The target is an ANTAR domain-containing protein from Rhodococcus. The site on it is a largely helical surface where nonpolar side chains lie among acidic residues and histidines, and the binder is a nanobody.

Target sequence: MSHNVVDLRSQPLRQQRTERDVLATAEHILIECRGYSGDAAFDELMDVARRHHVDVRRAAERLIDLAAKDSRAVAEASRLHGAETAALDETWAPMLANRHAS

Starting nanobody: QVQLVESGGGLVQAGGSLRLSCAASGRTSYIFAMGWFRQAPGKEREFVAAISIYVGKTYYADSVKGRFTISRDNAKNTVYLQMNSLKPEDTAVYYCAANDNPYGSKRTPEDYDYWGQGTQVTVSS

Predicted complex (target, then binder):
């Protein structure tokens, strides 16, 4: 019954981004949206993670996922999620909803 | 690792319009910005426009602001440069470029790792 079947449920971690790639991508988003230089983008990730008692990788992953949405979907997403995700979204949804404004 | 293919160049009269396209293929998941540079004979390559892939923020050289618009296809790794109100001084080879550096400058050619072959734009008087 499971012979010759690749167990897709156990697919290796190589399909996930490395922690370094996730953090660098989130920092890029913050740099672009907030105009940061130096360590400010990483400092914000750490401060947000600390404030909301979440792992910094999880906070960065949420920022990346939120950034993949268009501006209208960003505003809707913060209304529809649970309390933990909503706290992260409250920090970053206004930034992303206005990312195209100069 | 990343290939960039430009299209849309040509000959156009002053005041006219052209649209350039740049399609990216290969390992595009790590591309953070795409942009356009141009080089006229005897001059250094200069920045024209760029777009941040994750954020969609656009950047323009002062000389093209208000006349050129960079945009990105939502479903594809393709960027466009709409060039309106063209002037003879816009005559150049236009190069598409991409960087895989999350911290790289948008305006500095040295921060771009991948380049297309270029497409000629000629604006006649």
């Amino acid at each position: 019954m499971s012979h010759n079947v690749v167990d897709l449920r156990s697919q290796p971690l190589r399909q996930q981004r490395t922690e370094r790639d996730v953090l660098a991508t989130a920092e890029h988003i913050l740099i672009e949206c907030r105009g940061y230089s130096g360590d400010a983008a990483f400092d914000e990730l750490m401060d947000v993670a600390r404030r909301h008692h979440v792992d910094v990788r999880r906070a960065a992953e949420r920022l990346i996922d939120l950034a993949a949405k268009d501006s209208r979907a960003v505003a809707e997403a913060s209304r529809l999620h649970g309390a933990e995700t909503a706290a992260l979204d409250e920090t970053w949804a206004p930034m992303l909803a206005n990312r195209h404004a100069s | 690792q990343v290939q960039l293919v430009e299209s849309g160049g040509g000959l156009v009269q002053a005041g006219g319009s052209l649209r350039l396209s740049c399609a990216a293929s290969g390992r595009t998941s790590y591309i953070f910005a795409m942009g356009w540079f141009r080089q006229a004979p005897g001059k250094e390559r200069e920045f024209v426009a760029a777009i941040s892939i994750y954020v969609g923020k656009t950047y323009y050289a002062d000389s093209v602001k208000g006349r050129f618009t960079i945009s990105r296809d939502n479903a594809k790794n393709t960027v466009y440069l709409q060039m309106n109100s063209l002037k003879p001084e816009d005559t150049a080879v236009y190069y598409c470029a991409a960087n895989d550096n999350p911290y790289g400058s948008k305006r500095t050619p040295e921060d771009y790792d991948y380049w297309g072959q270029g497409t000629q734009v000629t604006v006649s008087s």

All structures are computed, and every effect on binding is a prediction that no experiment has checked. Residues are numbered sequentially along each chain, without an antibody numbering scheme.

At the start, the binder's Phe32 in CDR1 and Tyr54 in CDR2 rest against target Thr25 and His28. Binder Val55 lies by target Ile29, while binder Ser52, Tyr59 and Lys106 converge on target Glu32. From CDR3, Pro102 and Tyr103 together cover target Ala24, Glu27, His28 and Ile31. Each trial mutates the best design so far, the incumbent, and is compared with it.

## Trial 1: Positions 32, 54, 102 and 103

The combination p.Phe32Ile + p.Tyr54Glu + p.Pro102His + p.Tyr103Arg scores far below the starting design. It replaces the rings that cover the target helix from Ala24 to Ile31, and no reliable binding arrangement emerges. Lost packing and newly buried charge are plausible costs, but no single mutation can be blamed.

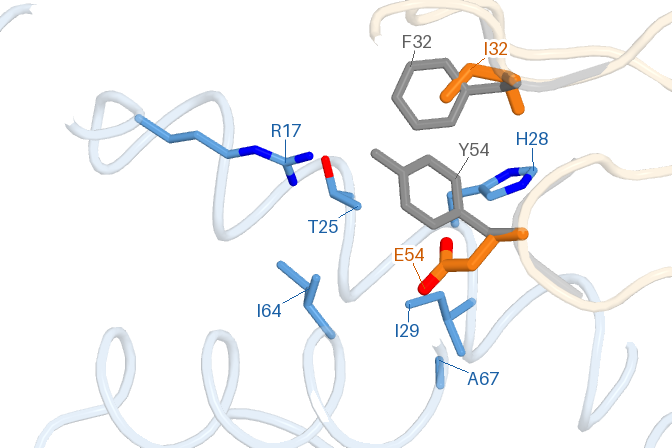
Mutations p.Tyr54Glu and p.Phe32Ile are laid onto the earlier pose near target Thr25, His28 and Ile29, with old side chains gray, new ones orange and target residues blue. Throughout, dashed lines are the polar contacts of just the one model drawn; the discussion ignores those that don't recur across predictions.

## Trial 2: Glutamine at 102

On its own, p.Pro102Gln scores below the incumbent. The CDR3 proline lies against target Ala24 and His28, and its backbone hydrogen-bonds to that histidine. The variant cannot be placed with confidence, perhaps because flexible, polar glutamine neither braces the loop nor supplies a compact nonpolar surface.

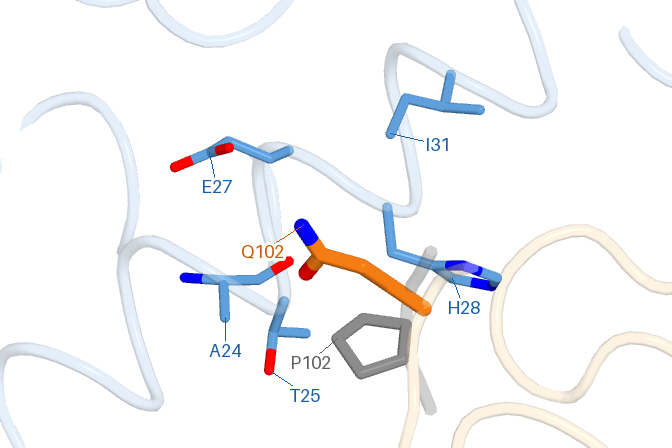
The site of p.Pro102Gln is shown with target Ala24, Glu27 and His28.

## Trial 3: Histidine at 54

With p.Tyr54His, the design scores below the incumbent. Tyrosine spans target Thr25, His28 and Ile29, whereas the histidine variant has no dependable position on the target. A more polar ring may be a poorer partner for the hydrocarbon side chain of target Ile29.

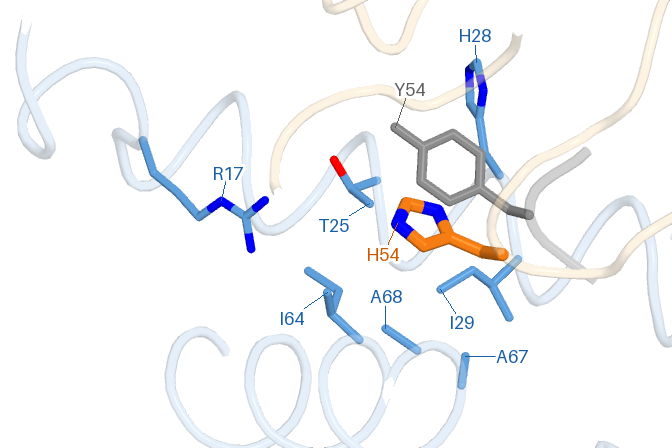
Target Thr25, His28 and Ile29 appear around p.Tyr54His.

## Trial 4: Asparagine at 33

The mutation p.Ala33Asn scores above the incumbent and is carried forward. Alanine at this CDR1 position has no persistent target contact, and asparagine only grazes target His28. Binder Ser52, however, gains a hydrogen bond to the same histidine. The benefit may therefore be indirect, with asparagine helping to align neighboring polar groups.

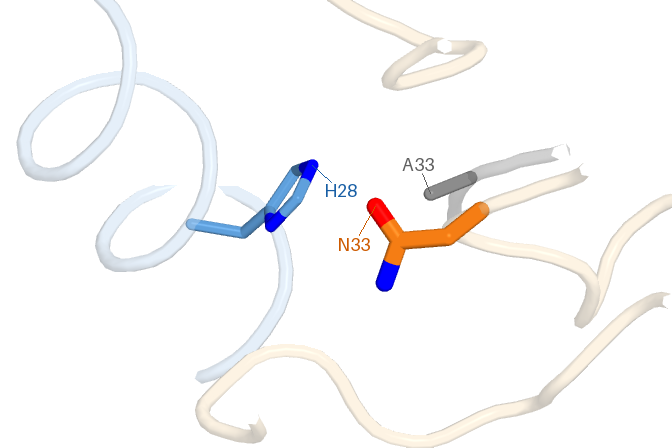
The mutation p.Ala33Asn is drawn beside target His28.

## Trial 5: Positions 30, 52, 55 and 103

Together, p.Tyr30Phe + p.Ser52Gly + p.Val55Gly + p.Tyr103Phe score far below the incumbent. Binder Tyr30 had rested on target Asp21, and binder Val55 on target Ile29, Glu32, Cys33 and Arg99. The mutations remove the valine side chain and the hydroxyls at 52 and 103, positions that hydrogen-bond to target His28 and Glu27, respectively. Glycines may also loosen CDR2, but these effects cannot be separated, and the new complex is uncertain.

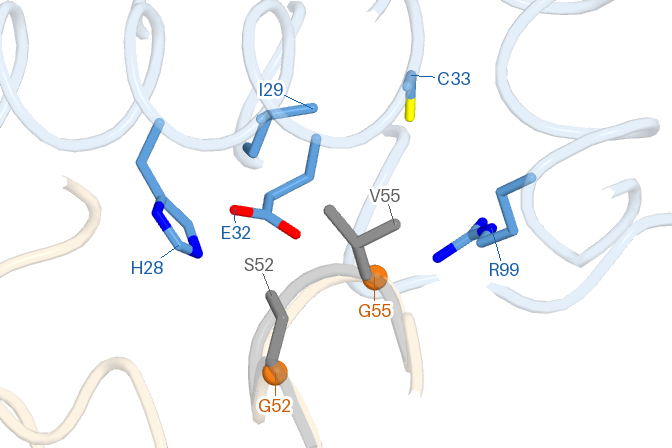
Mutations p.Val55Gly and p.Ser52Gly are overlaid on the earlier pose by target His28, Ile29 and Glu32.

## Trial 6: Histidine at 29

The p.Ser29His variant scores below the incumbent. Neither residue at this CDR1 position maintains contact with the target, so the contacts do not explain the decline.

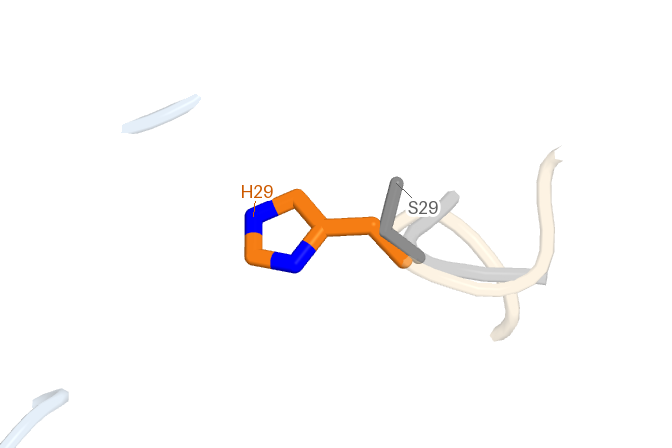
The mutation p.Ser29His is shown with no target residue near enough to draw.

## Trial 7: Positions 52, 59, 103 and 106

The set p.Ser52Glu + p.Tyr59Phe + p.Tyr103Ser + p.Lys106Arg scores far below the incumbent. Beforehand, target Glu32 touches binder Ser52, accepts a hydrogen bond from Tyr59 and forms a salt bridge with Lys106. The variant yields no trustworthy complex. Placing an acid beside target Glu32 while removing a donor is probably unfavorable, as is losing the ring that covers target Ala24 and Ile31.

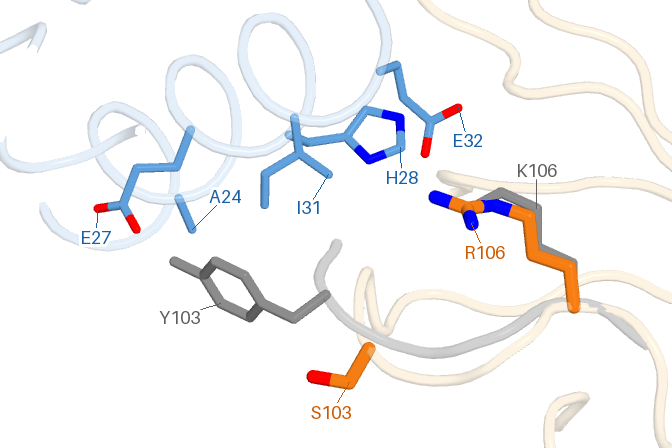
Mutations p.Tyr103Ser and p.Lys106Arg are superimposed on the earlier pose with target Glu27, Ile31 and Glu32.

## Trial 8: Positions 32, 54, 99 and 103

The combination p.Phe32Leu + p.Tyr54Pro + p.Asn99Arg + p.Tyr103His scores above the incumbent and replaces it. Binder Leu32 keeps the packing against target Thr25 and His28 and adds a backbone hydrogen bond to the latter. Binder Pro54 lies against target His28 and Ile29. Binder His103 preserves the hydrogen bond to target Glu27 without tyrosine's broader packing, and the binder's new Arg99 makes no lasting target contact.

Elsewhere in the binder, Lys57 gains a hydrogen bond to the backbone of target Glu32, and Tyr59 settles against that residue. Binder Pro102 gains contact with target Glu27 but loses its backbone bond to target His28. Binder Arg72 is also no longer close to the like charge of target Arg99. The smaller side chains at 32, 54 and 103 may let the loops seat better, although no mutation can be credited individually.

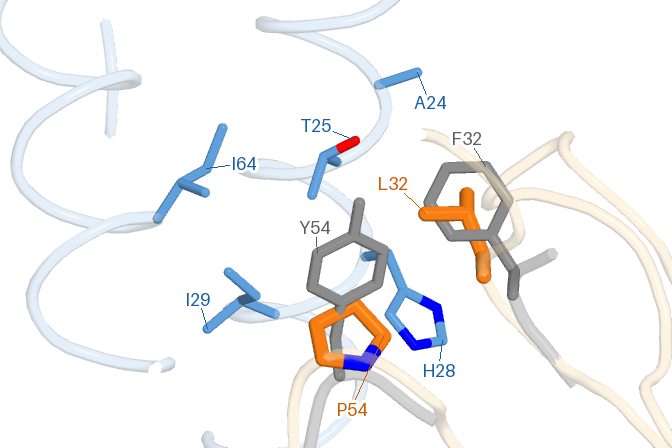
Mutations p.Tyr54Pro and p.Phe32Leu appear with target Thr25, His28 and Ile29.

## Trial 9: Tyrosine at 107

Carrying p.Arg107Tyr, the design scores far below the new incumbent. Neither side chain at this CDR3 position steadily engages the target, yet the binder shifts. Its Tyr30 leaves target Asp21 for Thr25 and Ile64. Binder Leu32 and Ser52 lose their hydrogen bonds to target His28, and the serine bonds to target Glu32 instead. Arginine may support the binding geometry indirectly.

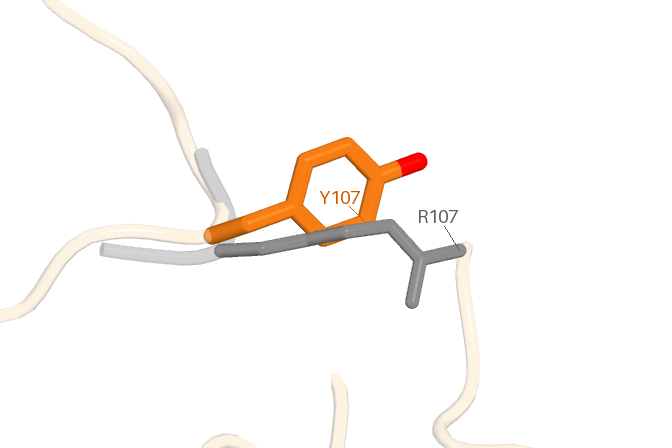
For p.Arg107Tyr, the old binder is laid onto the new pose, with no target residue close enough to show.

## Trial 10: Isoleucine at 32

The isomeric exchange p.Leu32Ile scores far below the incumbent. Isoleucine still touches target His28 but lacks leucine's backbone hydrogen bond and its contact with target Thr25. As the binder moves, its Ser52 loses its interactions with target His28 and Glu32, and its Tyr30 trades target Asp21 for Val22, Thr25 and Ile64. Branching next to the backbone may fit poorly here, despite similar size and hydrophobicity.

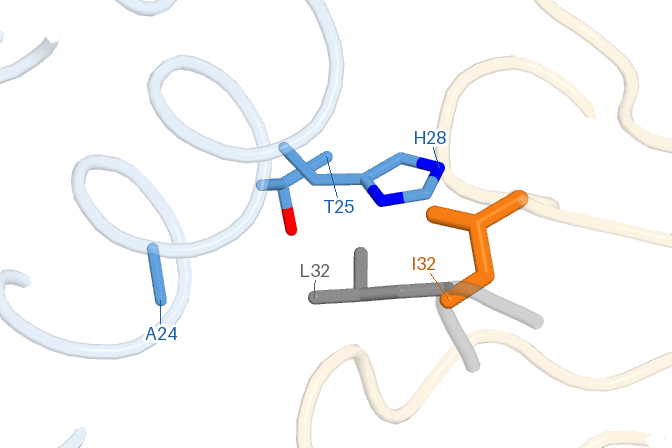
Target Ala24, Thr25 and His28 are drawn around p.Leu32Ile.

## Trial 11: Methionine at 57

In CDR2, p.Lys57Met scores below the incumbent. Methionine touches target Glu32, Cys33 and Arg99, but its side chain cannot donate lysine's hydrogen bond to the Glu32 backbone. Binder Val55 also loses contact with target Cys33. The wider packing apparently fails to repay these losses.

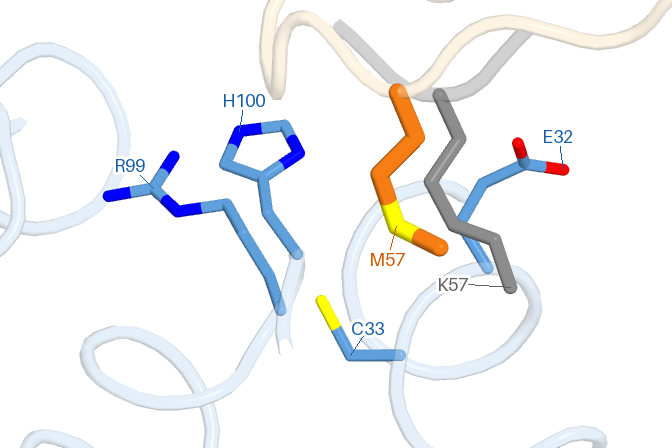
The mutation p.Lys57Met is shown near target Glu32, Cys33 and Arg99.

## Trial 12: Leucine at 52

The p.Ser52Leu variant scores far below the incumbent. Serine fits against target Glu32 while hydrogen-bonding to target His28, and with leucine no convincing placement is found. A bulky side chain without a hydroxyl probably crowds this polar junction and leaves the histidine short of a partner.

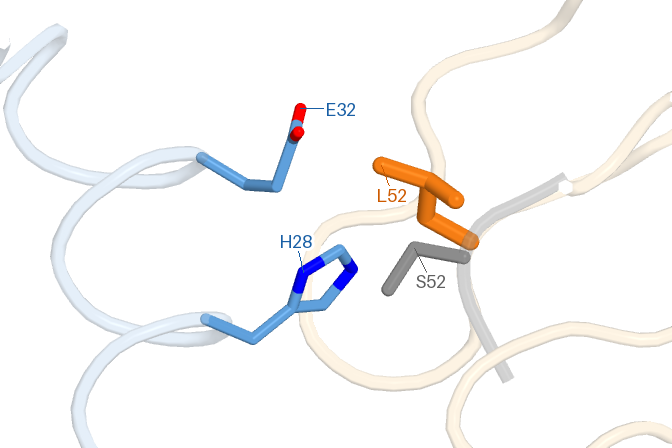
Target His28 and Glu32 appear beside p.Ser52Leu.

## Trial 13: Phenylalanine at 32

The reversion p.Leu32Phe scores far below the incumbent. Leucine's fit against target Thr25 and His28 gives way to an unresolved binding mode. Phenylalanine is accommodated in the starting design, so its cost seems to depend on context: the loops as now arranged may leave too little room for the ring.

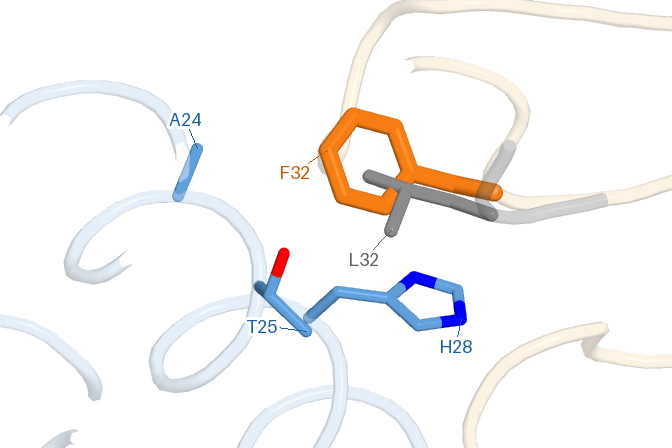
The reversion p.Leu32Phe is drawn with target Ala24, Thr25 and His28.

## Trial 14: Positions 30, 52, 55 and 106

Combined, p.Tyr30Phe + p.Ser52Asp + p.Val55Glu + p.Lys106Arg score far below the incumbent. Binder Ser52 and Val55 both touch target Glu32, so acids there would be expected to repel it, though the modeled complex is too uncertain to confirm this. The accompanying changes, opposite target Asp21 and at the salt bridge to target Glu32, are not tested separately.

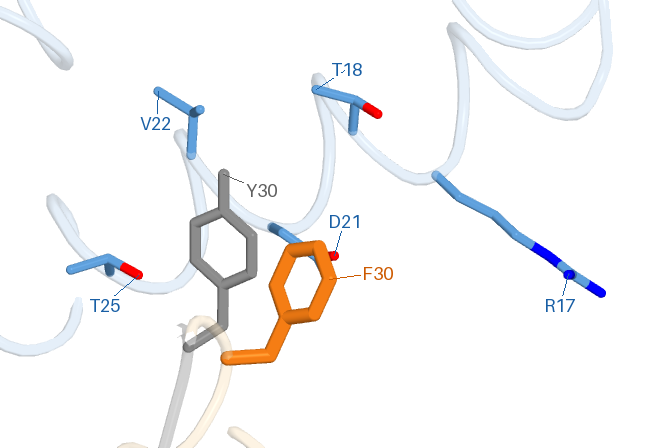
The mutation p.Tyr30Phe is laid onto the earlier pose near target Asp21, Val22 and Thr25.

## Trial 15: Arginine at 32

With p.Leu32Arg, the design scores far below the incumbent. Leucine offers a compact nonpolar surface to target Thr25 and His28, while the variant finds no well-defined seat. A long, charged side chain is probably difficult to bury there.

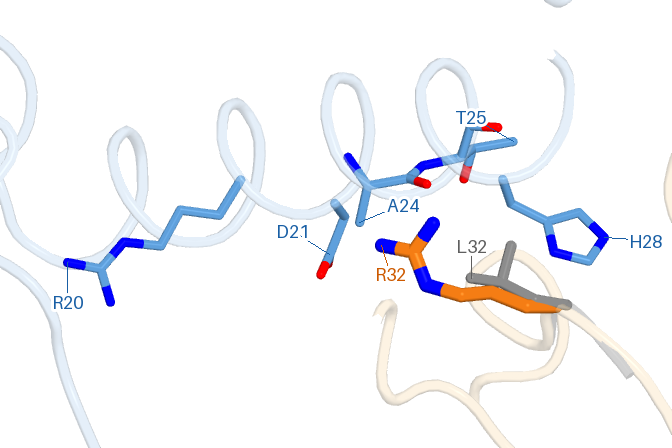
The mutation p.Leu32Arg is overlaid on the earlier pose beside target Asp21, Thr25 and His28.

## Trial 16: Isoleucine at 30

The mutation p.Tyr30Ile scores above the incumbent and is kept. Both side chains at this CDR1 position rest against target Asp21, so the contacts leave the gain unexplained. The smaller residue may simply fit this edge of the site more easily.

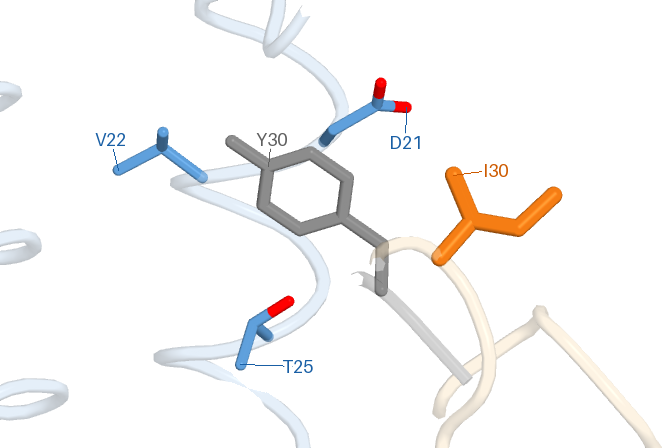
Target Asp21, Val22 and Thr25 are shown with p.Tyr30Ile.

## What the target wants

The best design carries p.Tyr30Ile + p.Phe32Leu + p.Ala33Asn + p.Tyr54Pro + p.Asn99Arg + p.Tyr103His. It scores far above the start, and its interface is predicted with moderate confidence.

Final nanobody: QVQLVESGGGLVQAGGSLRLSCAASGRTSIILNMGWFRQAPGKEREFVAAISIPVGKTYYADSVKGRFTISRDNAKNTVYLQMNSLKPEDTAVYYCAARDNPHGSKRTPEDYDYWGQGTQVTVSS

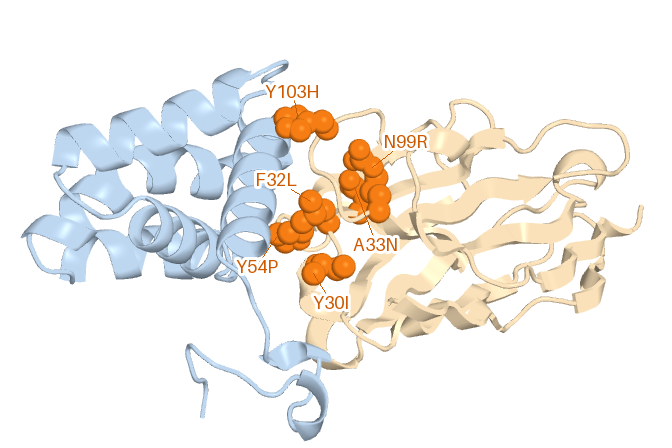
The whole final complex shows the target in pale blue, the binder in pale orange and the side chains that differ from the start as orange spheres.

The predictions favor a binder organized around target His28 and Glu32. The histidine is best served by leucine at binder position 32 and a small hydrogen-bonding serine at 52, apparently assisted by Asn33. Compact nonpolar binder residues, Pro54, Val55 and Pro102, cover the surrounding helix. Target Glu32 is met by donors and positive charge from binder Lys57, Tyr59 and Lys106. Farther along, binder His103 hydrogen-bonds to target Glu27, and target Asp21 receives packing from binder Ile30 and a salt bridge from binder Arg27.

In this setting the predictions disfavor isoleucine, phenylalanine or arginine at binder position 32, bulk at 52, and loss of the donor at 57. Earlier comparisons argue against histidine at 54 and glutamine at 102. Acids facing target Glu32 also look unfavorable, although that evidence comes only from combined mutations. Binder Ser29 and Arg107 are preferred to the replacements tried, so even positions without steady target contact call for care.